Biochemist: The target is an ArnR1-like winged helix-turn-helix domain-containing protein from a Candidatus Bathyarchaeota archaeon, possibly just one domain of it: MKKFRQSTRGEFIVDLSIRDCSKRRDKLQIIAEILGIARRNALKTQIMYRANLSFTQINDYLNFMLETHLLEKRTENGKDYYRATNNGVRYLQLYCALMDLLSSKDFKSEKLLESLPM

The starting binder is a nanobody: EVQLVESGGGLVQTGGSLRLSCTASGSLIIFGRLGWYRQVPGTQYELVAGIRVLGTTTYEDSVKGRFTISRDNAKNTLYLQMNSLKPEDTGMYYCAGYDYVEKETSWGQGTQVTVSS

Computed backbone of the complex, before any changes:
Amino acid sequence: MKKFRQSTRGEFIVDLSIRDCSKRRDKLQIIAEILGIARRNALKTQIMYRANLSFTQINDYLNFMLETHLLEKRTENGKDYYRATNNGVRYLQLYCALMDLLSSKDFKSEKLLESLPM
Amino acid sequence: EVQLVESGGGLVQTGGSLRLSCTASGSLIIFGRLGWYRQVPGTQYELVAGIRVLGTTTYEDSVKGRFTISRDNAKNTLYLQMNSLKPEDTGMYYCAGYDYVEKETSWGQGTQVTVSS
Repeated sequence: MKKFRQSTRGEFIVDLSIRDCSKRRDKLQIIAEILGIARRNALKTQIMYRANLSFTQINDYLNFMLETHLLEKRTENGKDYYRATNNGVRYLQLYCALMDLLSSKDFKSEKLLESLPM
Repeated sequence: EVQLVESGGGLVQTGGSLRLSCTASGSLIIFGRLGWYRQVPGTQYELVAGIRVLGTTTYEDSVKGRFTISRDNAKNTLYLQMNSLKPEDTGMYYCAGYDYVEKETSWGQGTQVTVSS
């Protein structure tokens, strides 16, 4: 019946405070955000800043996305530009479709109504 | 900064037709949940028609069979075809959309539709 007992409020409190201090995006979301930024040519530093990624994170994501052909890289005047490929655009479309399916909110959702003029 | 620009409103007789257009400055039409809303000034907004990312449509009961929402991804444009217009269809029409990547809502300035007897 019980999978394990939990009697330590200290462990629970520590876990909550760590989680309460940070929000973590999943990897599929970060890939979609990078692709959104890179729909037009973008520098690594532009992607890093706009997607709020550390130097280590951006390098890992860009390497992965180049390897999987979601992004392409073009070097011009000594600068590297990144752009979503056709597969990258398709990934972005599928991601948005999944998020839409997972949303239980209808067209009268609070977010849409809050942005309409008074 | 995504902007939505409506056009196609105007004055039309009862029984007439209009086609509203909404063009996005970004790619919101392709990736977003989109809708047309209307308001008589001083009242609450009413959903007229919506289209989900995969194309499922929703219509307010009073416009079913008369209005058709559609989009053209190549032109980055959302449409509302309005047929058999009635005086109660008069109002300011707005397009709006939610972008699942940017997690923000955008909507236009509105276009006036006036249906005379």

How does it sit?

Structural biologist: All structures and binding changes here are computed, and none is confirmed by measurement. Numbering is sequential along each chain, with no antibody scheme. The nanobody's three CDR loops gather around the target helix carrying L92, C96 and D100. Its R33 and R52 form salt bridges with that aspartate, and its Y100 hydrogen-bonds to it. Its framework meets the target's F107 and the tail around L116.

Biochemist: The first step is Y100E, in CDR3. What does the tyrosine touch?

Structural biologist: Besides bonding to the target's D100, it rests against C96 and M99. With glutamate, predicted affinity is lower. The packing partners remain, but the hydrogen bond goes, and a negative charge beside D100 probably causes repulsion.

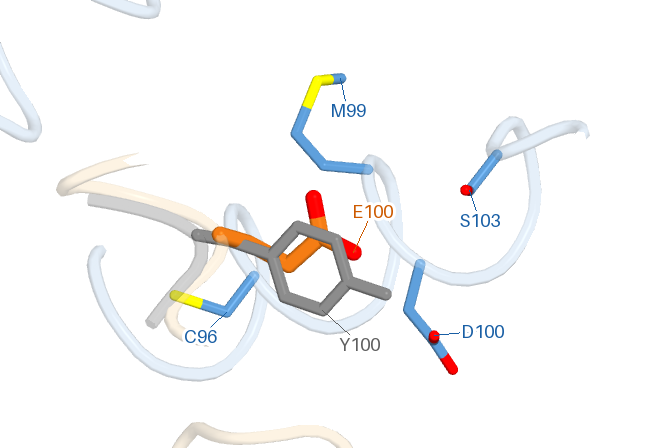
Y100E with the target's C96, M99, D100 and S103; close-ups show old side chains in gray, new ones in orange and target residues in blue. Here and below, any dashes link polar atoms that lie close in one sampled model; the description keeps to bonds found in a majority of the models.

Biochemist: What about I51P/L54T/G97S/Y100R?

Structural biologist: Along with the tyrosine, this replaces CDR2's L54, which lies against the target's A97 and L101, and two residues that graze F107 and L112. Predicted affinity is much lower. No reliable pose emerges, so I can't assign a cause.

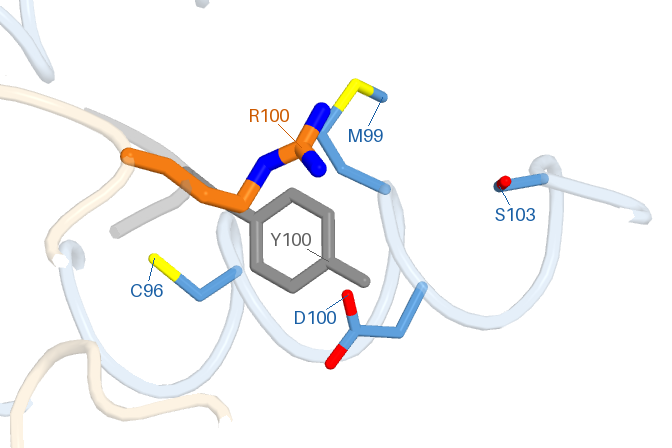
Y100R with the target's C96, M99, D100 and S103.

Biochemist: And F31H/R33K/R52K/Y100R?

Structural biologist: CDR1's F31 leans on the target's L92, Q93 and C96, while the other three all bond to D100. The result is far lower predicted affinity, with the nanobody's placement uncertain. Lysine keeps arginine's charge but not its hydrogen-bonding geometry, though no substitution is isolated here.

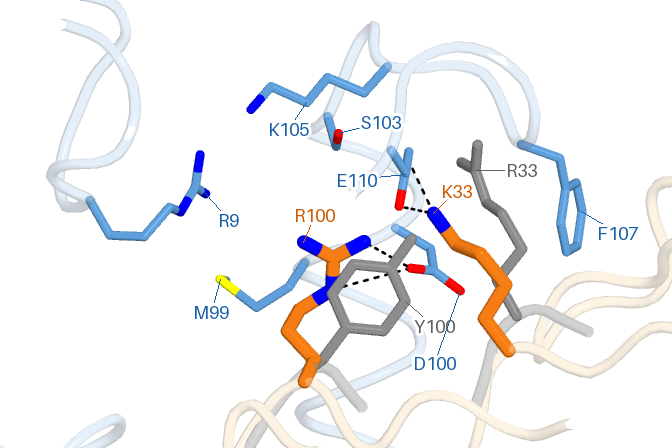
R33K and Y100R with target residues including M99, D100, K105 and F107.

Biochemist: What does V53R do in CDR2?

Structural biologist: The valine nestles against the target's C96, A97 and D100, and its backbone hydrogen-bonds to D100. Arginine makes predicted affinity much lower and leaves no trustworthy pose. A long, charged chain probably fits poorly so close to the helix.

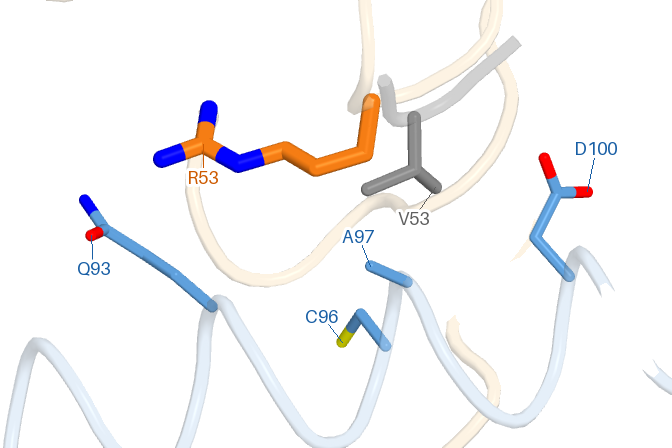
V53R with the target's Q93, C96, A97 and D100.

Biochemist: Suppose we take Y100I.

Structural biologist: That removes the ring lying on the target's C96, M99 and D100. Predicted affinity comes out lower. Isoleucine reaches the same residues without the hydrogen bond, and the nanobody's F31 picks up the target's R39. The loss could reflect the missing hydroxyl or the missing flat ring.

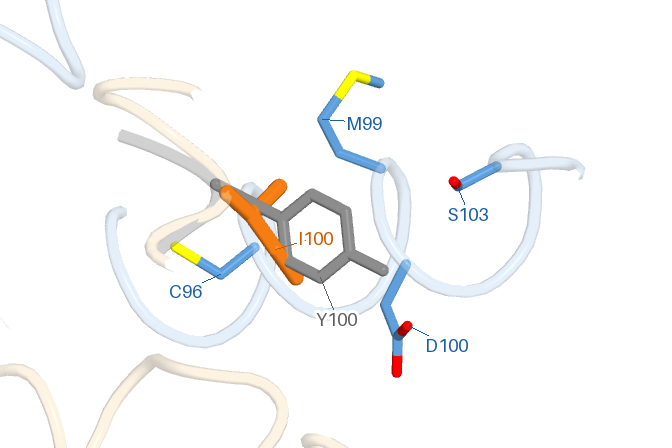
Y100I with the target's C96, M99, D100 and S103.

Biochemist: How does A96L/Y100R/V101R/T105Q fare?

Structural biologist: These are all in CDR3. Apart from the tyrosine, T105 contacts the target's L112 and S115, V101 skims the A32 region, and A96 has no regular partner. Predicted affinity is far lower, and the complex is too uncertain to interpret.

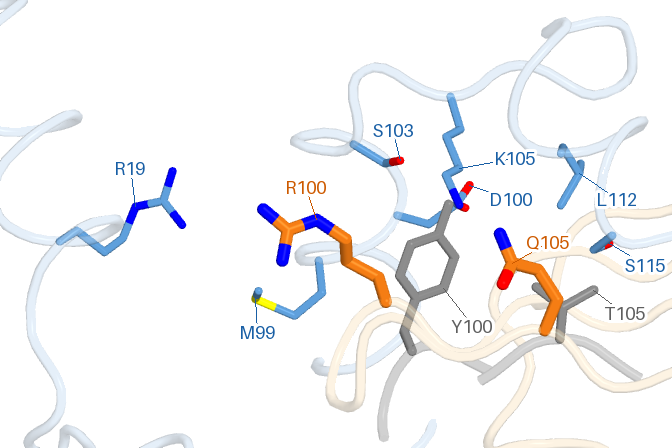
Y100R and T105Q with target residues including M99, D100, L112 and S115.

Biochemist: Next comes G50T/R52I/Y100V/K103E.

Structural biologist: R52 and Y100 both bond to the target's D100, whereas G50 brushes F107 and K103 brushes Q29. This set has much lower predicted affinity and no dependable pose. Removing polar partners of D100 may contribute, but the effects can't be separated.

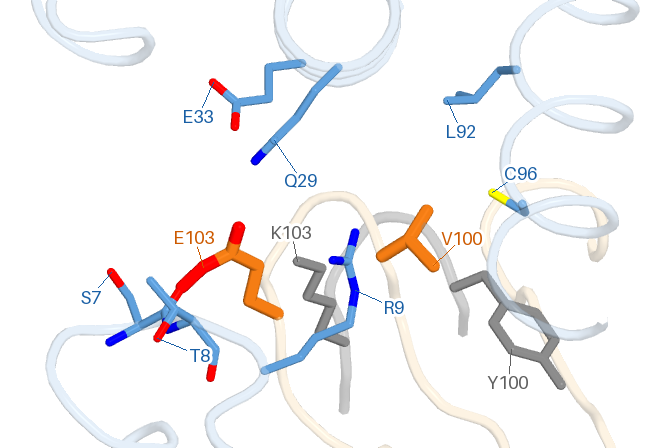
Y100V and K103E with target residues including Q29, E33, L92 and C96.

Biochemist: What about Y100R alone?

Structural biologist: It puts a positive side chain where the ring meets the target's C96, M99 and D100. Predicted affinity is far lower, with no convincing pose. The aspartate already has R33 and R52 from the nanobody, so another arginine may crowd like charges while covering the nonpolar patch poorly. This substitution could be enough to explain the earlier sets containing it.

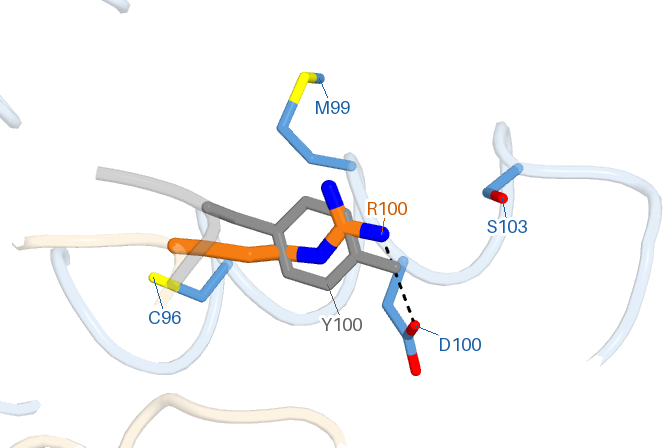
Y100R with the target's C96, M99, D100 and S103.

Biochemist: And R33E, in CDR1?

Structural biologist: The arginine pairs with the target's D100, bonds to the K105 backbone and lies against F107. Reversing its charge gives lower predicted affinity. Glutamate touches the target's K108 but sits near D100, where repulsion likely replaces attraction. The nanobody's Y37, R52 and T58 also lose contact with F107.

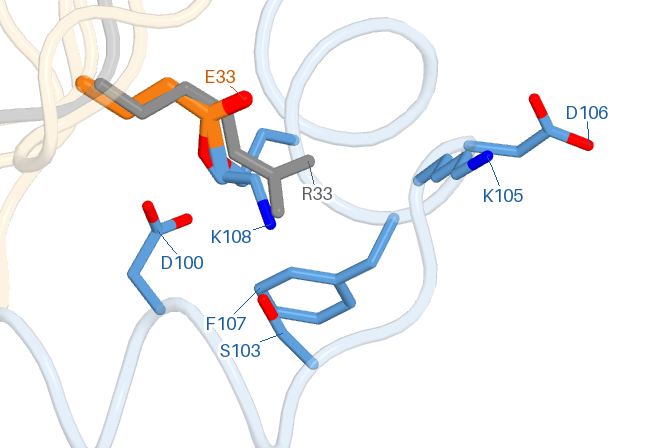
R33E with target residues including D100, K105, F107 and K108.

Biochemist: What happens with F31M?

Structural biologist: The phenylalanine covers the target's L92, Q93 and C96. Predicted affinity is higher with methionine, and this becomes the parent sequence. The same residues stay covered, while the nanobody's R33 gains packing on K105, its V101 settles on A32, and its T58 leaves F107. A flexible nonpolar chain may let the loops seat more comfortably.

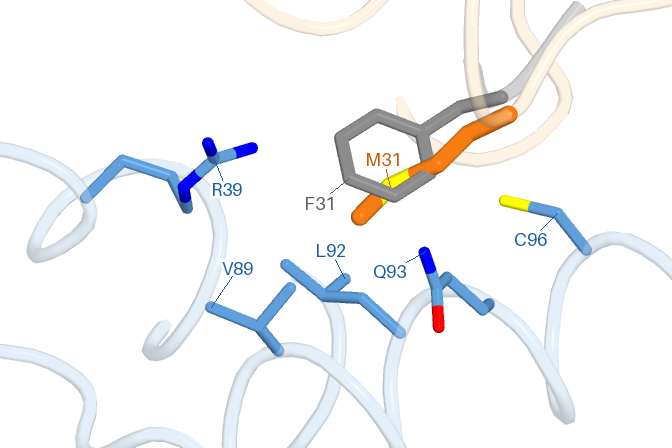
F31M with target residues including L92, Q93 and C96.

Biochemist: From that parent sequence, what about R33S?

Structural biologist: The arginine is engaging the target's D100, K105 and F107. Serine leaves predicted affinity lower. It hydrogen-bonds to D100 and touches F107, but the salt bridge and K105 contacts vanish. Together with R33E, this suggests that positive charge and reach matter here.

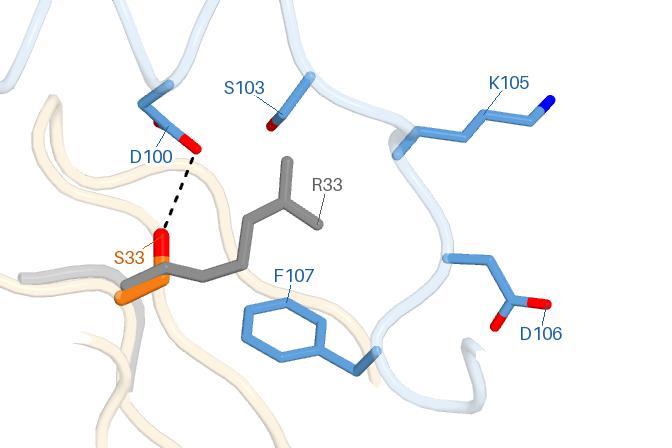
R33S with target residues including D100, K105 and F107.

Biochemist: Consider S27W/L34E/V53L/Y100G.

Structural biologist: In the parent sequence, S27 hydrogen-bonds to the target's R39, L34 grazes F107, and V53 and Y100 both sit on C96 and D100. Predicted affinity is much lower, and the binding mode is unresolved. Losing the ring or introducing charge at a normally inward-facing position like 34 could each contribute.

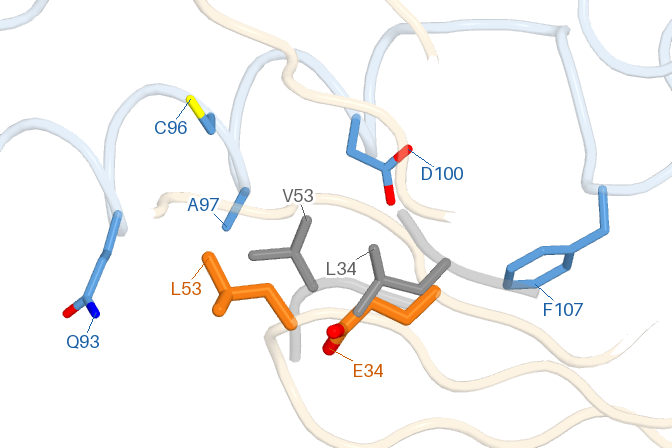
V53L and L34E with target residues including C96, A97, D100 and F107.

Biochemist: And G35F/R52H/Y98Q/V101M?

Structural biologist: G35 lightly touches the target's F107, R52 pairs with D100, Y98 rests on K105, and V101 meets A32, E33 and Y95. Together the substitutions yield far lower predicted affinity, without a credible pose. Histidine is shorter than arginine and mostly neutral, which is one possible cause among several.

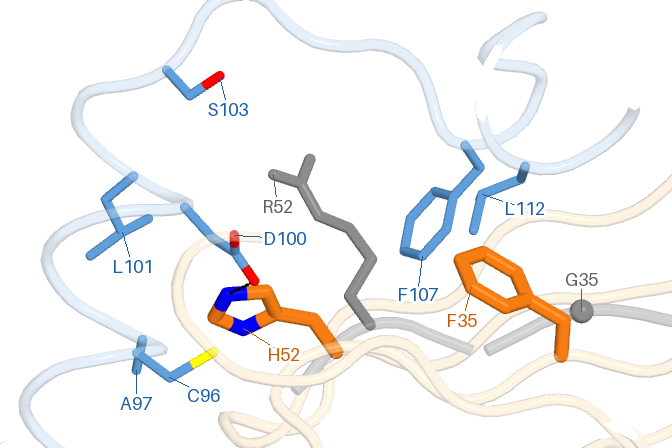
R52H and G35F with target residues including D100, L101 and F107.

Biochemist: Where does I30L/G50E/Y98T/Y100W lead?

Structural biologist: I30 now only skims the target's R39 and Q93, and G50 skims F107. The two tyrosines cover K105 and the patch around M99. Predicted affinity is much lower. With the pose uncertain and the other substitutions present, this says little about tryptophan itself.

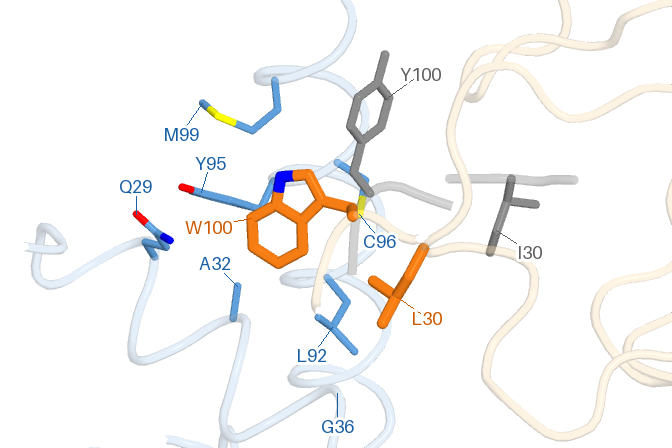
Y100W and I30L with target residues including A32, L92, C96 and M99.

Biochemist: What about Y98D, in CDR3?

Structural biologist: The ring lies against the target's K105. With aspartate, predicted affinity is far lower. The new residue forms no salt bridge with that lysine and only brushes L112. The nanobody's R33 gains contacts with D106 and S109, while its S27 loses R39 and its V101 loses Y95. The ring may help organize the loops, though the contacts don't fully explain so large a loss.

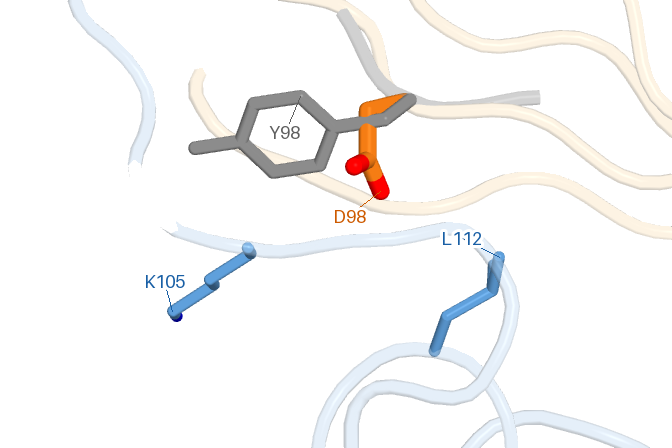
Y98D with the target's K105 and L112.

Biochemist: Then G35F/I51L/L54S/Y100K?

Structural biologist: G35 and I51 sit at the edge of the target's F107, L54 covers A97 and L101, and Y100 covers C96, M99 and D100. Predicted affinity ends up much lower, with no settled pose. Lysine may share arginine's difficulty at 100, but it isn't isolated.

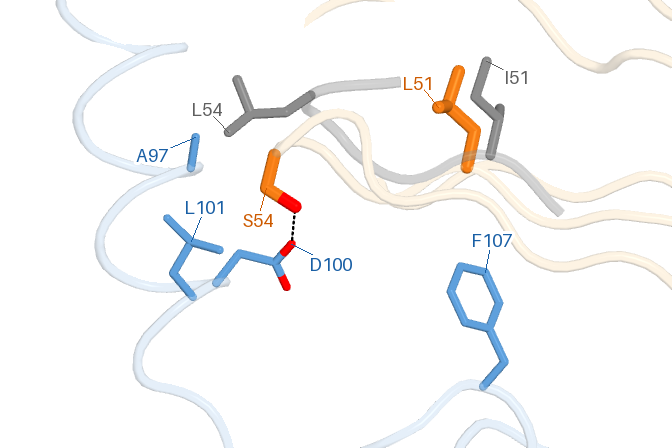
L54S and I51L with the target's A97, D100, L101 and F107.

Biochemist: How about I30S/M31L/Y100F/E104K?

Structural biologist: I30 is marginal and E104 has no steady partner. M31 rests on the target's L92, Q93 and C96, and Y100 packs around M99 while bonding to D100. This combination has higher predicted affinity and becomes the parent sequence. L31 keeps methionine's partners, and F100 stays on C96, M99 and D100. The hydroxyl's bond is gone, but the nanobody's R33 gains one to the D100 backbone. S30 and K104 make no lasting contact. No single substitution earns the credit, but the hydroxyl appears dispensable in this setting.

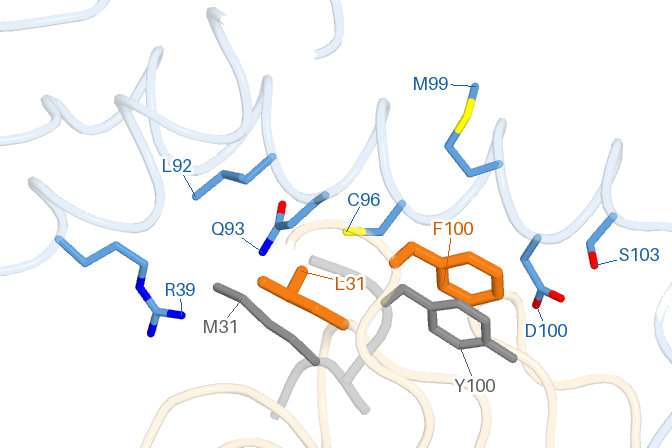
Y100F and M31L with target residues including L92, Q93, C96, M99 and D100.

Biochemist: On that background, what does S27N/R33E/I51T/V53P do?

Structural biologist: S27 bonds to the target's R39, I51 grazes F107, and R33 and V53 both hold D100. Predicted affinity is lower. The pose shifts, and although N27 adds a bond to the target's G36 backbone and E33 one to the K108 backbone, neither R33's nor R52's salt bridge to D100 survives. Proline also cannot donate a backbone hydrogen bond. The weakened hold on D100 probably outweighs the gains.

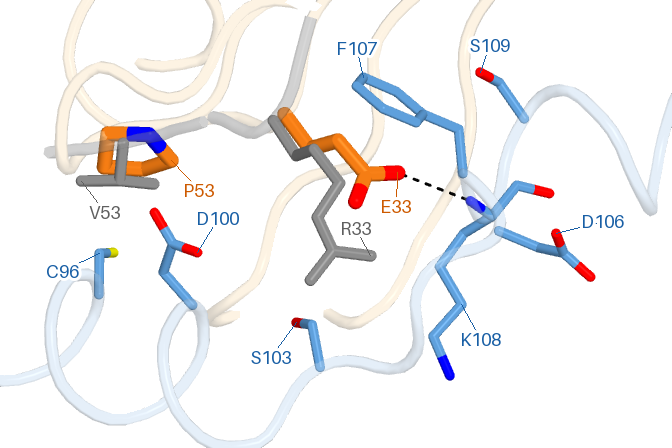
R33E and V53P with target residues including C96, D100, F107 and K108.

Biochemist: And G26N/L31I/V53Y/Y98F?

Structural biologist: G26 and Y98 have no steady partners in this parent sequence. L31 lies on the target's L92, Q93 and C96, and V53 on C96, A97 and D100. Predicted affinity is far lower. In a shifted pose, I31 loses its contacts, and Y53 keeps its packing while the backbone bond to D100 passes to the nanobody's L54. Branching at 31 or bulk at 53 might displace the loops.

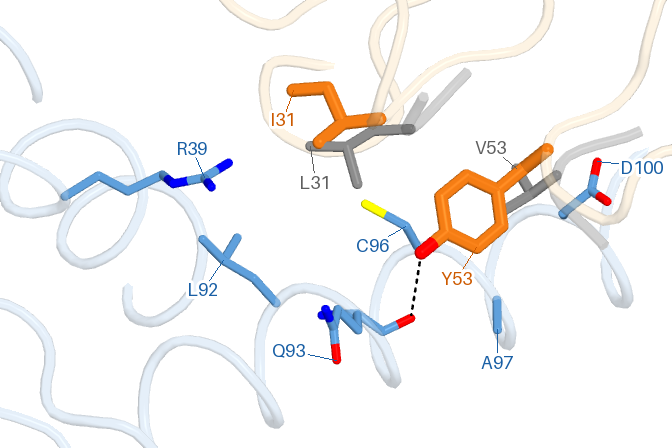
V53Y and L31I with target residues including L92, C96, A97 and D100.

Biochemist: Which design is best overall?

Structural biologist: It carries I30S/F31L/Y100F/E104K relative to the start. Its predicted affinity is much higher, and the modelled interface is moderately confident. The sequence is: EVQLVESGGGLVQTGGSLRLSCTASGSLISLGRLGWYRQVPGTQYELVAGIRVLGTTTYEDSVKGRFTISRDNAKNTLYLQMNSLKPEDTGMYYCAGYDFVEKKTSWGQGTQVTVSS

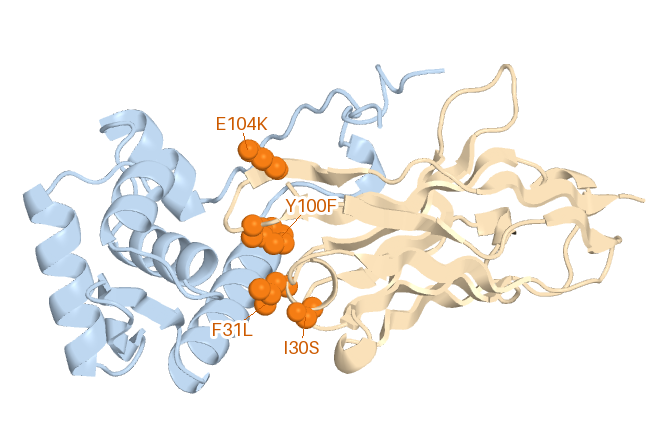
The final complex, with the target in pale blue, the binder in pale orange and side chains that differ from the start as orange spheres.

Biochemist: So what does this target want from a binder?

Structural biologist: The predictions favor surrounding the target's D100 with the nanobody's R33, R52 and the backbone of V53, with nonpolar packing alongside. They favor methionine or leucine at 31 against the target's L92, Q93 and C96, and phenylalanine or tyrosine at 100 over C96 and M99. The best design also keeps L54 on the target's A97 and L101, and framework residues on F107 and L116, although those nanobody positions, like R52, are never changed alone.

They argue against glutamate at 33 or 100, serine at 33, isoleucine at 100, and aspartate in place of Y98. Nor does a nearby target aspartate make every positive charge welcome: arginine at either 53 or 100 gives much lower predicted affinity, so those positions are best kept uncharged, with a compact side chain at 53 and a ring at 100.